# A minibinder against a plasmid stabilization system protein

The target is a plasmid stabilization system protein from unclassified Bacteroidales.

Target sequence: MVIVWTAFANKSLNIIKEFYAETAGTKKAHEIERIIIRSVDILVRSPKIAPVEPFSQNVAQTFRALVVMRKFKIFYFTDDENDRVYIAYVWDCRRNPEILIKNIRKYYDK

Starting binder sequence: NKKKLIRQFYQNLYQEFLDMEDKVFGKNGDDAILNSEKMKEFLKALEAFKKEEIAKQDAFEKALQ

In silico complex, binder last:
Amino acid sequence: MVIVWTAFANKSLNIIKEFYAETAGTKKAHEIERIIIRSVDILVRSPKIAPVEPFSQNVAQTFRALVVMRKFKIFYFTDDENDRVYIAYVWDCRRNPEILIKNIRKYYDK
Amino acid sequence: NKKKLIRQFYQNLYQEFLDMEDKVFGKNGDDAILNSEKMKEFLKALEAFKKEEIAKQDAFEKALQ
Repeated sequence: MVIVWTAFANKSLNIIKEFYAETAGTKKAHEIERIIIRSVDILVRSPKIAPVEPFSQNVAQTFRALVVMRKFKIFYFTDDENDRVYIAYVWDCRRNPEILIKNIRKYYDK
Repeated sequence: NKKKLIRQFYQNLYQEFLDMEDKVFGKNGDDAILNSEKMKEFLKALEAFKKEEIAKQDAFEKALQ
């Protein structure tokens, strides 16, 4: 499988980086980013390793989430026909889950 | 059947990944990501897990033949 980062996934990762750069320094922010990106590499060989998320399903989309560092969820879906894994959203589990659902619907629900 | 075996394989593999994270960060790991030694330890464990995952995938695919 080929890993593809959506525009919103990149945006959500940058928001996390900015938060940690302000609160813990840029070195820490890059350290967190590096581990997130390296964890996503698991999906190249094991795209279905994480269970299906029950909160949102439609005809074209089945979201899964990889938990990283017990703190982040990497939401993704697969396109088996085109051999792609789309990284859809990088989520900090400490944030309000109503924001998660609203953003999923805004950017991926049609 | 094959579908059940594939599902079990991934459930076990993901549980191993989560167990590795728990070993490094503990169950209350919020402050642990601010600890650079734990982040270094996790990066090492993650790279080792990825190598083992490749080997387990290859062995599992062979066993399904």

All structures and binding outcomes here are computer predictions, not measurements.

## The binder's loop and the faces of its helices

The first mutant changed binder leucine 34 to glutamine, methionine 39 to tyrosine and glutamate 61 to threonine. Leu34, in the loop, had rested against target Lys28 and hydrogen-bonded to it through its backbone. In helix 2, Met39 had lain among target Glu31, Ile32, Ile35 and Met69, while Glu61 only grazed Arg45. The predicted effect was strongly negative, and no reliable binding pose emerged. A rigid ring may have fitted poorly where methionine could flex, but no substitution was isolated. The starting design remained the parent.

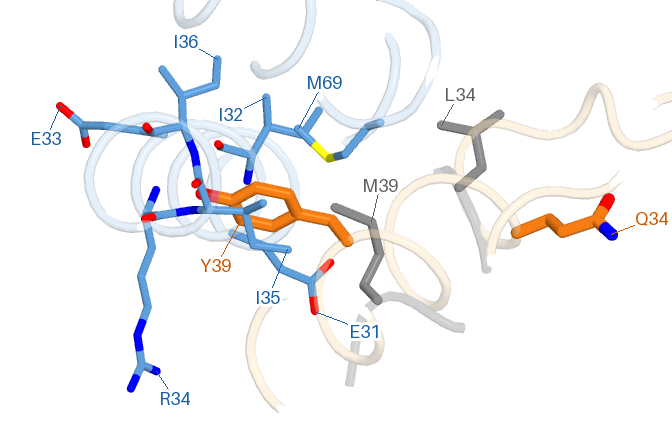
Methionine 39 to tyrosine and leucine 34 to glutamine, overlaid on the parent's pose near target Glu31, Ile32, Ile35 and Met69, with old side chains gray, new ones orange and target residues blue. Each close-up shows one of several predicted models, with close polar atoms joined by dashes; the text follows the consensus of the predictions, so the two can differ.

Next came glutamate 21 to valine, in binder helix 1. Glu21 had leaned on target Val68 and hydrogen-bonded to the backbone of Met69. The result was a large predicted loss, with no dependable pose. Valine is shorter, has no hydrogen-bonding group on its side chain and is less suited to helices, any of which could have mattered.

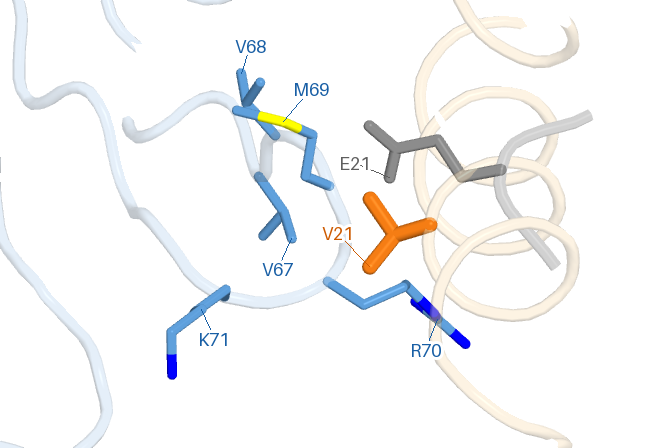
Glutamate 21 to valine, overlaid on the parent's pose beside target Val67, Val68 and Met69.

Binder tyrosine 14 to asparagine replaced a helix 1 residue that had covered target Ile49, Ala50, Pro51 and Leu66 and hydrogen-bonded to the Val67 backbone. This mutant was expected to be a much weaker binder, and its placement was uncertain. Asparagine probably could neither cover the nonpolar patch nor reach the backbone beyond it.

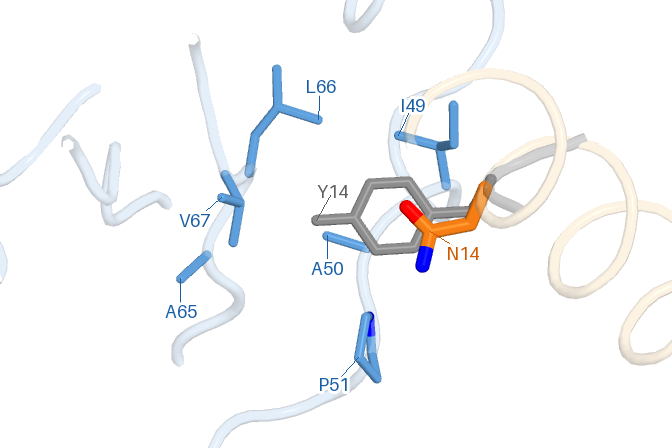
Tyrosine 14 to asparagine, with target Ile49, Pro51, Leu66 and Val67.

In binder helix 2, leucine 46 to phenylalanine enlarged a side chain that had sat against target Arg38 and Ser39. The substitution was computed to be highly unfavorable and left no credible pose. Both residues are hydrophobic, so shape was the likelier problem: the space along the target helix may not have accommodated a ring.

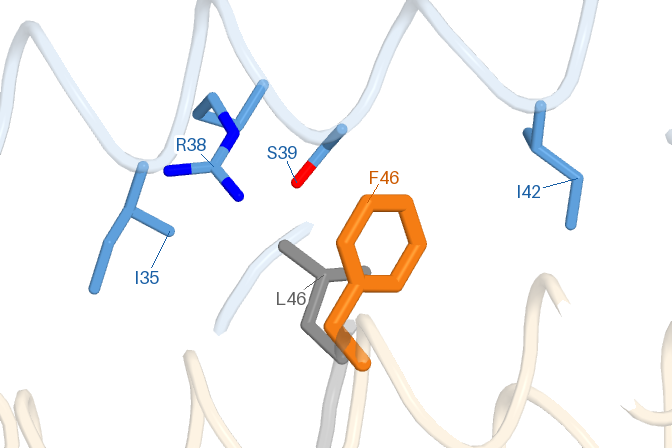
Leucine 46 to phenylalanine, with target Ile35, Arg38, Ser39 and Ile42.

Binder leucine 13 to asparagine altered a helix 1 position whose target partner had been Ile49. A large loss was predicted, and the complex could not be modelled with confidence. Burying a polar amide against isoleucine would cost it its hydrogen bonds to water, and asparagine may also have weakened the helix.

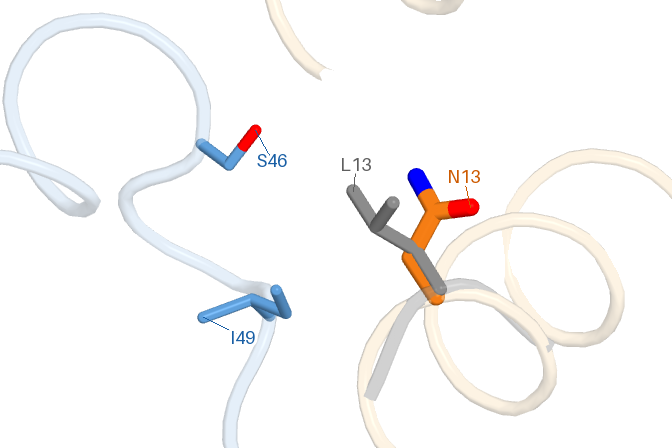
Leucine 13 to asparagine, with target Ser46 and Ile49.

One turn along, binder phenylalanine 17 to glutamate exchanged a ring that had contacted target Ile42 and Leu66. The predicted effect was sharply negative, with no trustworthy pose. The likely reason was that a charge now faced hydrophobic side chains that could not compensate it.

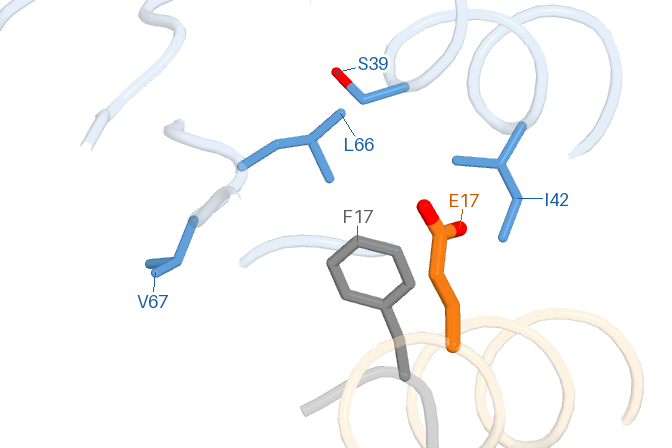
Phenylalanine 17 to glutamate, with target Ile42, Leu66 and Val67.

## Polar contacts and their hydrophobic neighbors

Binder glutamate 47 to tryptophan changed the helix 2 residue that had formed a salt bridge with target Arg38. The mutant was expected to bind far more weakly and had no well-defined pose. Tryptophan can stack on arginine, but here the loss of the opposite charge, the added bulk or both apparently outweighed that possibility.

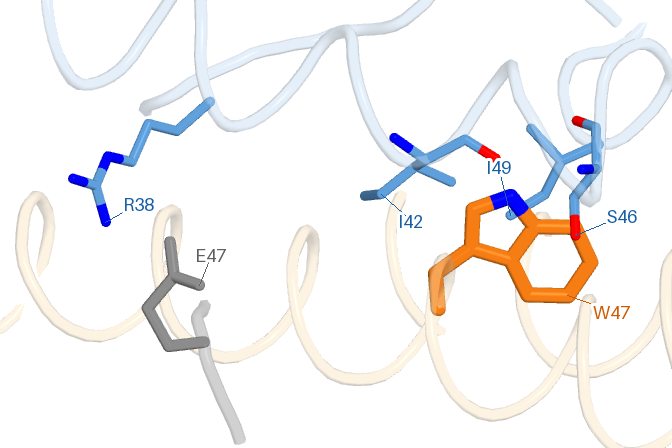
Glutamate 47 to tryptophan, overlaid on the parent's pose with target Arg38 and Ile42.

Binder glutamate 21 to glutamine revisited the residue lying against target Val68 and bonded to the Met69 backbone. This brought a predicted gain, and the mutant became the parent. Gln21 kept both contacts and added a hydrogen bond to the target's Val67 backbone. Elsewhere, binder Tyr14 gained a bond to the Ala65 backbone, while binder Ile33 lost its packing against Phe72. An amide both donates and accepts hydrogen bonds, whereas a carboxylate only accepts them. That probably suited this stretch of backbone, and it fitted the earlier result with valine, whose side chain can do neither.

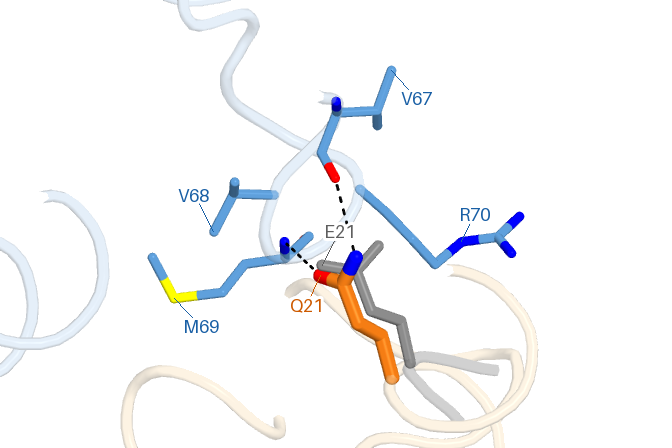
Glutamate 21 to glutamine, with target Val67, Val68 and Met69.

The next mutant combined binder aspartate 30 to methionine, phenylalanine 49 to isoleucine and aspartate 58 to phenylalanine. Asp30, in the loop, had formed a salt bridge with target Lys71. In helix 2, Phe49 had touched target Ile42 and Asp58 had paired with Arg45. Together they were computed to be very unfavorable, giving no reliable pose. Removing acidic partners from a basic surface was a plausible cause, though the lost ring could also have contributed.

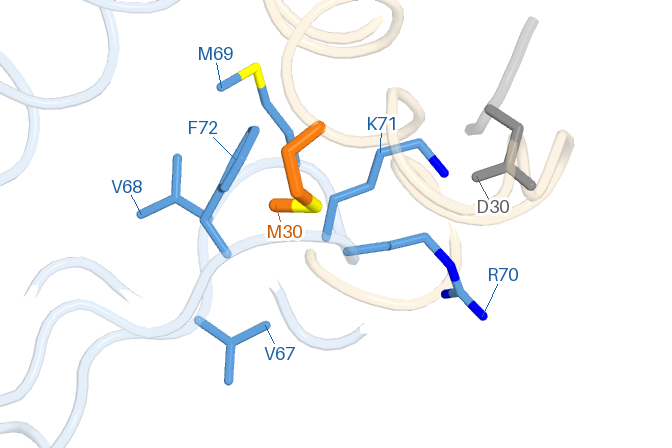
Aspartate 30 to methionine, overlaid on the parent's pose near target Arg70, Lys71 and Phe72.

Binder tyrosine 10 to lysine was then joined with leucine 46 to tyrosine and glutamate 53 to tyrosine. Tyr10 had rested on target Ser46 and Ile49, Leu46 had met Arg38 and Ser39, and Glu53 had hydrogen-bonded to Ser46. The outcome was a large predicted loss. Lys10 lay against target Lys48, Tyr46 hydrogen-bonded to the backbone at Arg38, Ser39 and Ile42, and Tyr53 bonded to the Ile42 backbone while touching Ile42 and Arg45. However, binder Ile33 lost its hydrogen bond to target Lys28, and binder Lys50 its bond to the Arg38 backbone. New contacts thus did not guarantee a better fit. Crowding at position 46 would agree with the phenylalanine result, but was not isolated here.

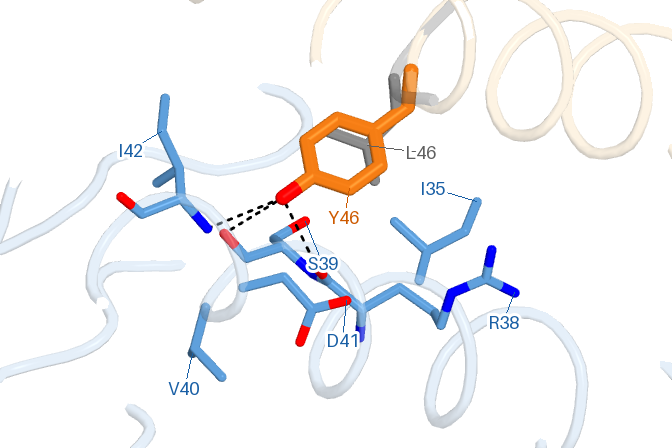
Leucine 46 to tyrosine, with target Arg38, Ser39 and Ile42.

Binder phenylalanine 42 to tyrosine added a hydroxyl to a helix 2 ring that had sat on target Ile35. The predicted effect was essentially neutral, and the parent was retained. Tyr42 stayed on Ile35 and hydrogen-bonded to target Ser39. Meanwhile, the binder lost the Ile33 bond to target Lys28, the Met39 contact with Met69 and the Glu47 salt bridge with Arg38. These shifts may have offset the new bond.

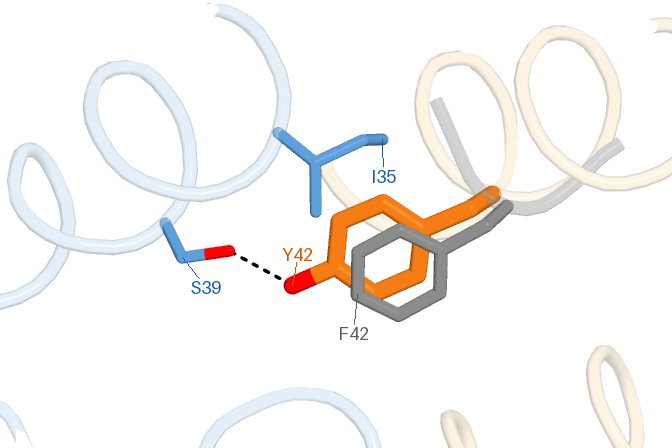
Phenylalanine 42 to tyrosine, with target Ile35 and Ser39.

## The loop's edge and the patch around target Ile42

Binder lysine 27 to alanine shortened a loop residue that had only brushed target Arg70. The predicted loss was large, and no convincing pose was found. So marginal a contact did not explain the result, although an effect on the loop's shape was possible.

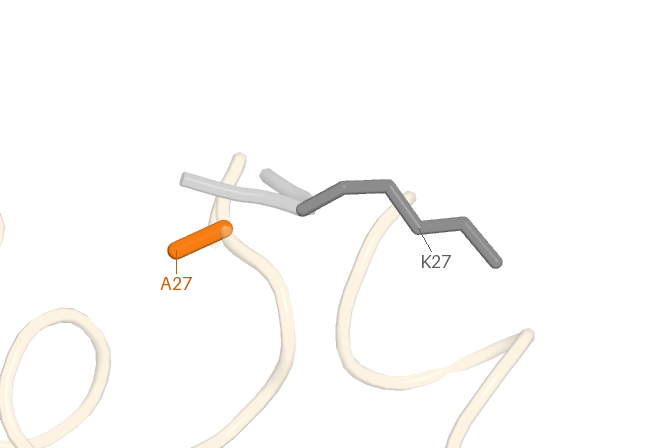
Lysine 27 to alanine, overlaid on the parent's pose, with no target residue near enough to be drawn.

Another mutant carried binder phenylalanine 25 to isoleucine, leucine 43 to phenylalanine and phenylalanine 49 to lysine. Phe25, in helix 1, had contacted target Met69. In helix 2, Leu43 had lain against Arg34 and Ile35, and Phe49 against Ile42. It was expected to be a far weaker binder. Ile25 still reached Met69, but Phe43 kept only Arg34, and Lys49 made no lasting target contact. Hydrogen bonds also disappeared from binder Tyr14 to the target's Ala65 backbone, from Ile33 to Lys28 and from Ser36 to Glu31. Poorer coverage of the target's Ile35 and Ile42 was a likely contributor, though the substitutions could not be separated.

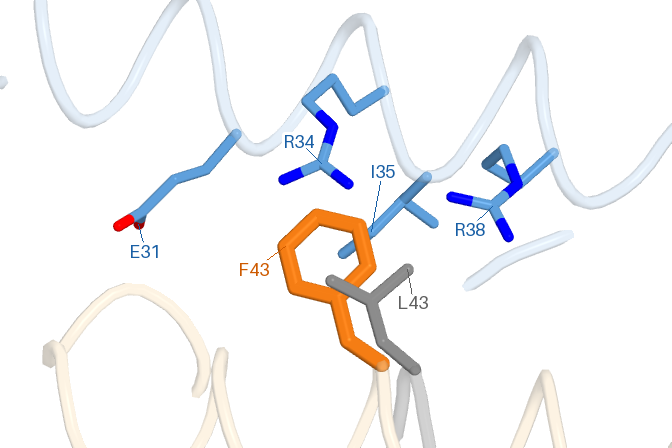
Leucine 43 to phenylalanine, with target Glu31, Arg34, Ile35 and Arg38.

Binder tyrosine 14 to aspartate, phenylalanine 17 to isoleucine and serine 36 to proline came next. Tyr14 had spanned the target patch from Ile49 to Leu66 and bonded to the Ala65 and Val67 backbone. Phe17 had touched Ile42, and Ser36, in helix 2, had hydrogen-bonded to Glu31. The combination was computed to be strongly unfavorable, with no dependable pose. Given the asparagine result, losing Tyr14 might have been enough, so this said little about isoleucine or proline individually.

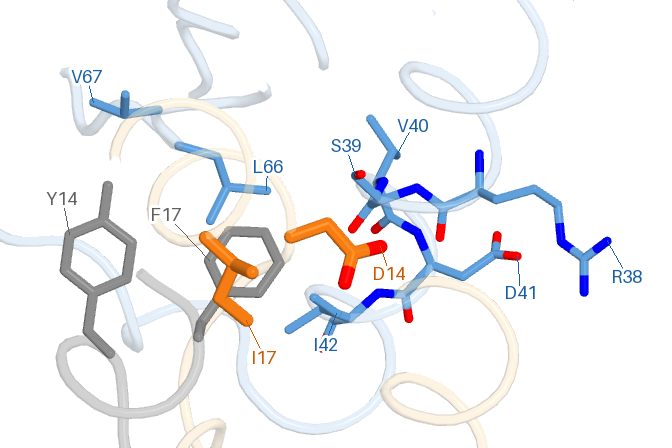
Tyrosine 14 to aspartate and phenylalanine 17 to isoleucine, overlaid on the parent's pose near target Ile42, Leu66 and Val67.

Binder phenylalanine 17 to aspartate again replaced the ring resting on target Ile42. Its predicted effect was heavily negative, and the binder's placement was unresolved. As with glutamate, the probable cause was a carboxylate taking the place of hydrophobic packing.

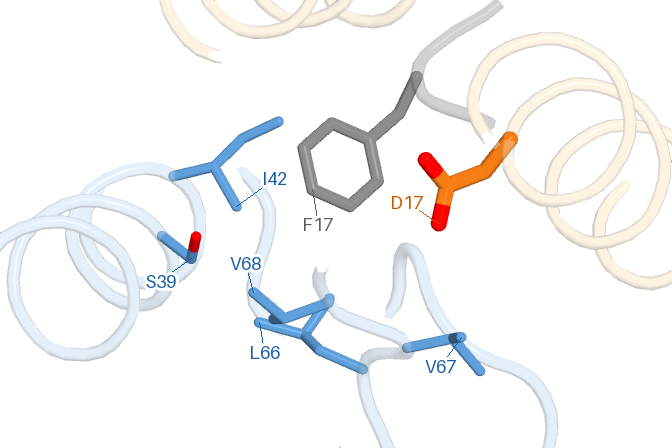
Phenylalanine 17 to aspartate, with target Ile42, Leu66 and Val67.

## Around target Ser46, Lys48 and Phe72

In binder helix 2, glutamate 53 to glutamine changed the residue hydrogen-bonded to target Ser46. The substitution was computed to be favorable, and this mutant became the parent, carrying Gln21 with it. Gln53 kept the Ser46 bond and added one to the target's Ile42 backbone. Binder Ile33 exchanged its contact with target Tyr20 for one with Ile32, and binder Tyr10 left Ser46. The amide probably supplied a donor that glutamate lacked. Tyrosine had reached the same backbone in a mutant with other substitutions, but without retaining the Ser46 bond.

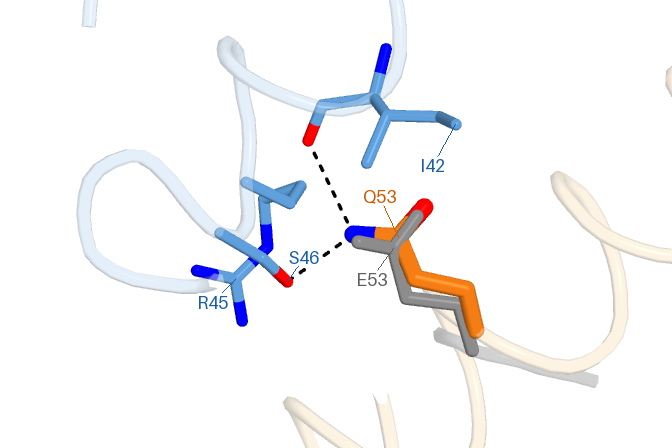
Glutamate 53 to glutamine, with target Ile42, Arg45 and Ser46.

Binder tyrosine 10 to arginine was combined with isoleucine 33 to tryptophan and phenylalanine 42 to tyrosine. Tyr10 had touched target Lys48 and Ile49, and Phe42 had sat on Ile35. Ile33, in the loop, had nestled among target Ile32, Met69, Lys71 and Phe72, with a backbone hydrogen bond to Lys28. The mutant was expected to be a stronger binder, and all three substitutions were kept.

Trp33 retained that packing and extended it to target Tyr20, though without the Lys28 bond. Tyr42 again bonded to Ser39. Arg10 lay against Lys48, close to the like charges of that residue and target Arg64. Elsewhere, binder Met39 traded Ile32 and Met69 for Lys28, Gln53 settled against Ile42, and Asp30 lost its packing on Lys71. Better filling of the pocket by tryptophan was a plausible explanation, since Tyr42 alone had been neutral in an earlier parent and Arg10 faced repulsion, but no mutant isolated it.

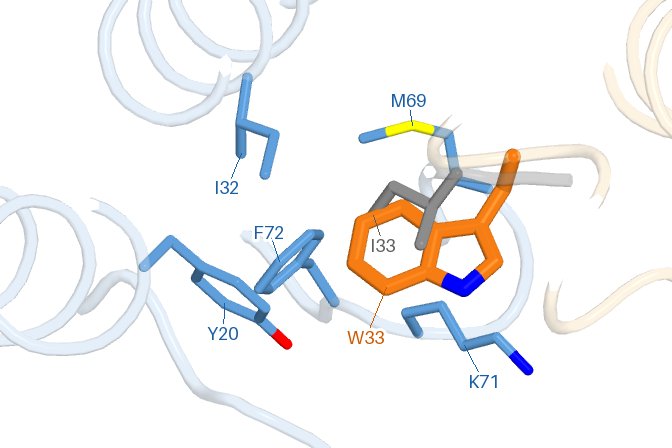
Isoleucine 33 to tryptophan, with target Tyr20, Ile32, Met69, Lys71 and Phe72.

## The interface as a whole

That mutant was the best design overall. It carried Arg10, Gln21, Trp33, Tyr42 and Gln53, had a confidently modelled interface and was predicted to bind far more strongly than the starting design.

Final binder sequence: NKKKLIRQFRQNLYQEFLDMQDKVFGKNGDDAWLNSEKMKEYLKALEAFKKEQIAKQDAFEKALQ

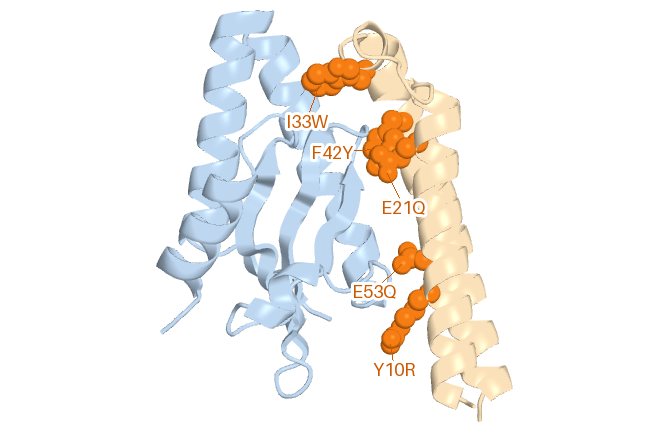
The final complex, with the target pale blue, the binder pale orange and side chains that differ from the start shown as orange spheres.

The predictions favor a hydrophobic face on binder helix 1, with Leu13 on target Ile49, Phe17 on Ile42, and Tyr14 covering Ile49 through Pro51 while bonding to the nearby strand. On helix 2, they favor leucine over a ring at position 46 and accept phenylalanine or tyrosine at 42, against target Ile35. With less certainty, because these positions changed only in combination, they support keeping Met39, Leu43 and Phe49 and placing a large aromatic at 33, beside target Tyr20 and Phe72.

Among polar contacts, the predictions favor glutamine at binder positions 21 and 53, where it can hydrogen-bond to the target's backbone. They also favor keeping Glu47 opposite target Arg38, and the final model pairs binder Asp22 with Arg70, Lys50 with Asp41, and Asp58 and Glu61 with Arg45. They argue against small polar or acidic residues on the hydrophobic face of helix 1, valine at 21, bulky rings at 46 or 47, and trimming Lys27 to alanine, however minor its contact appears.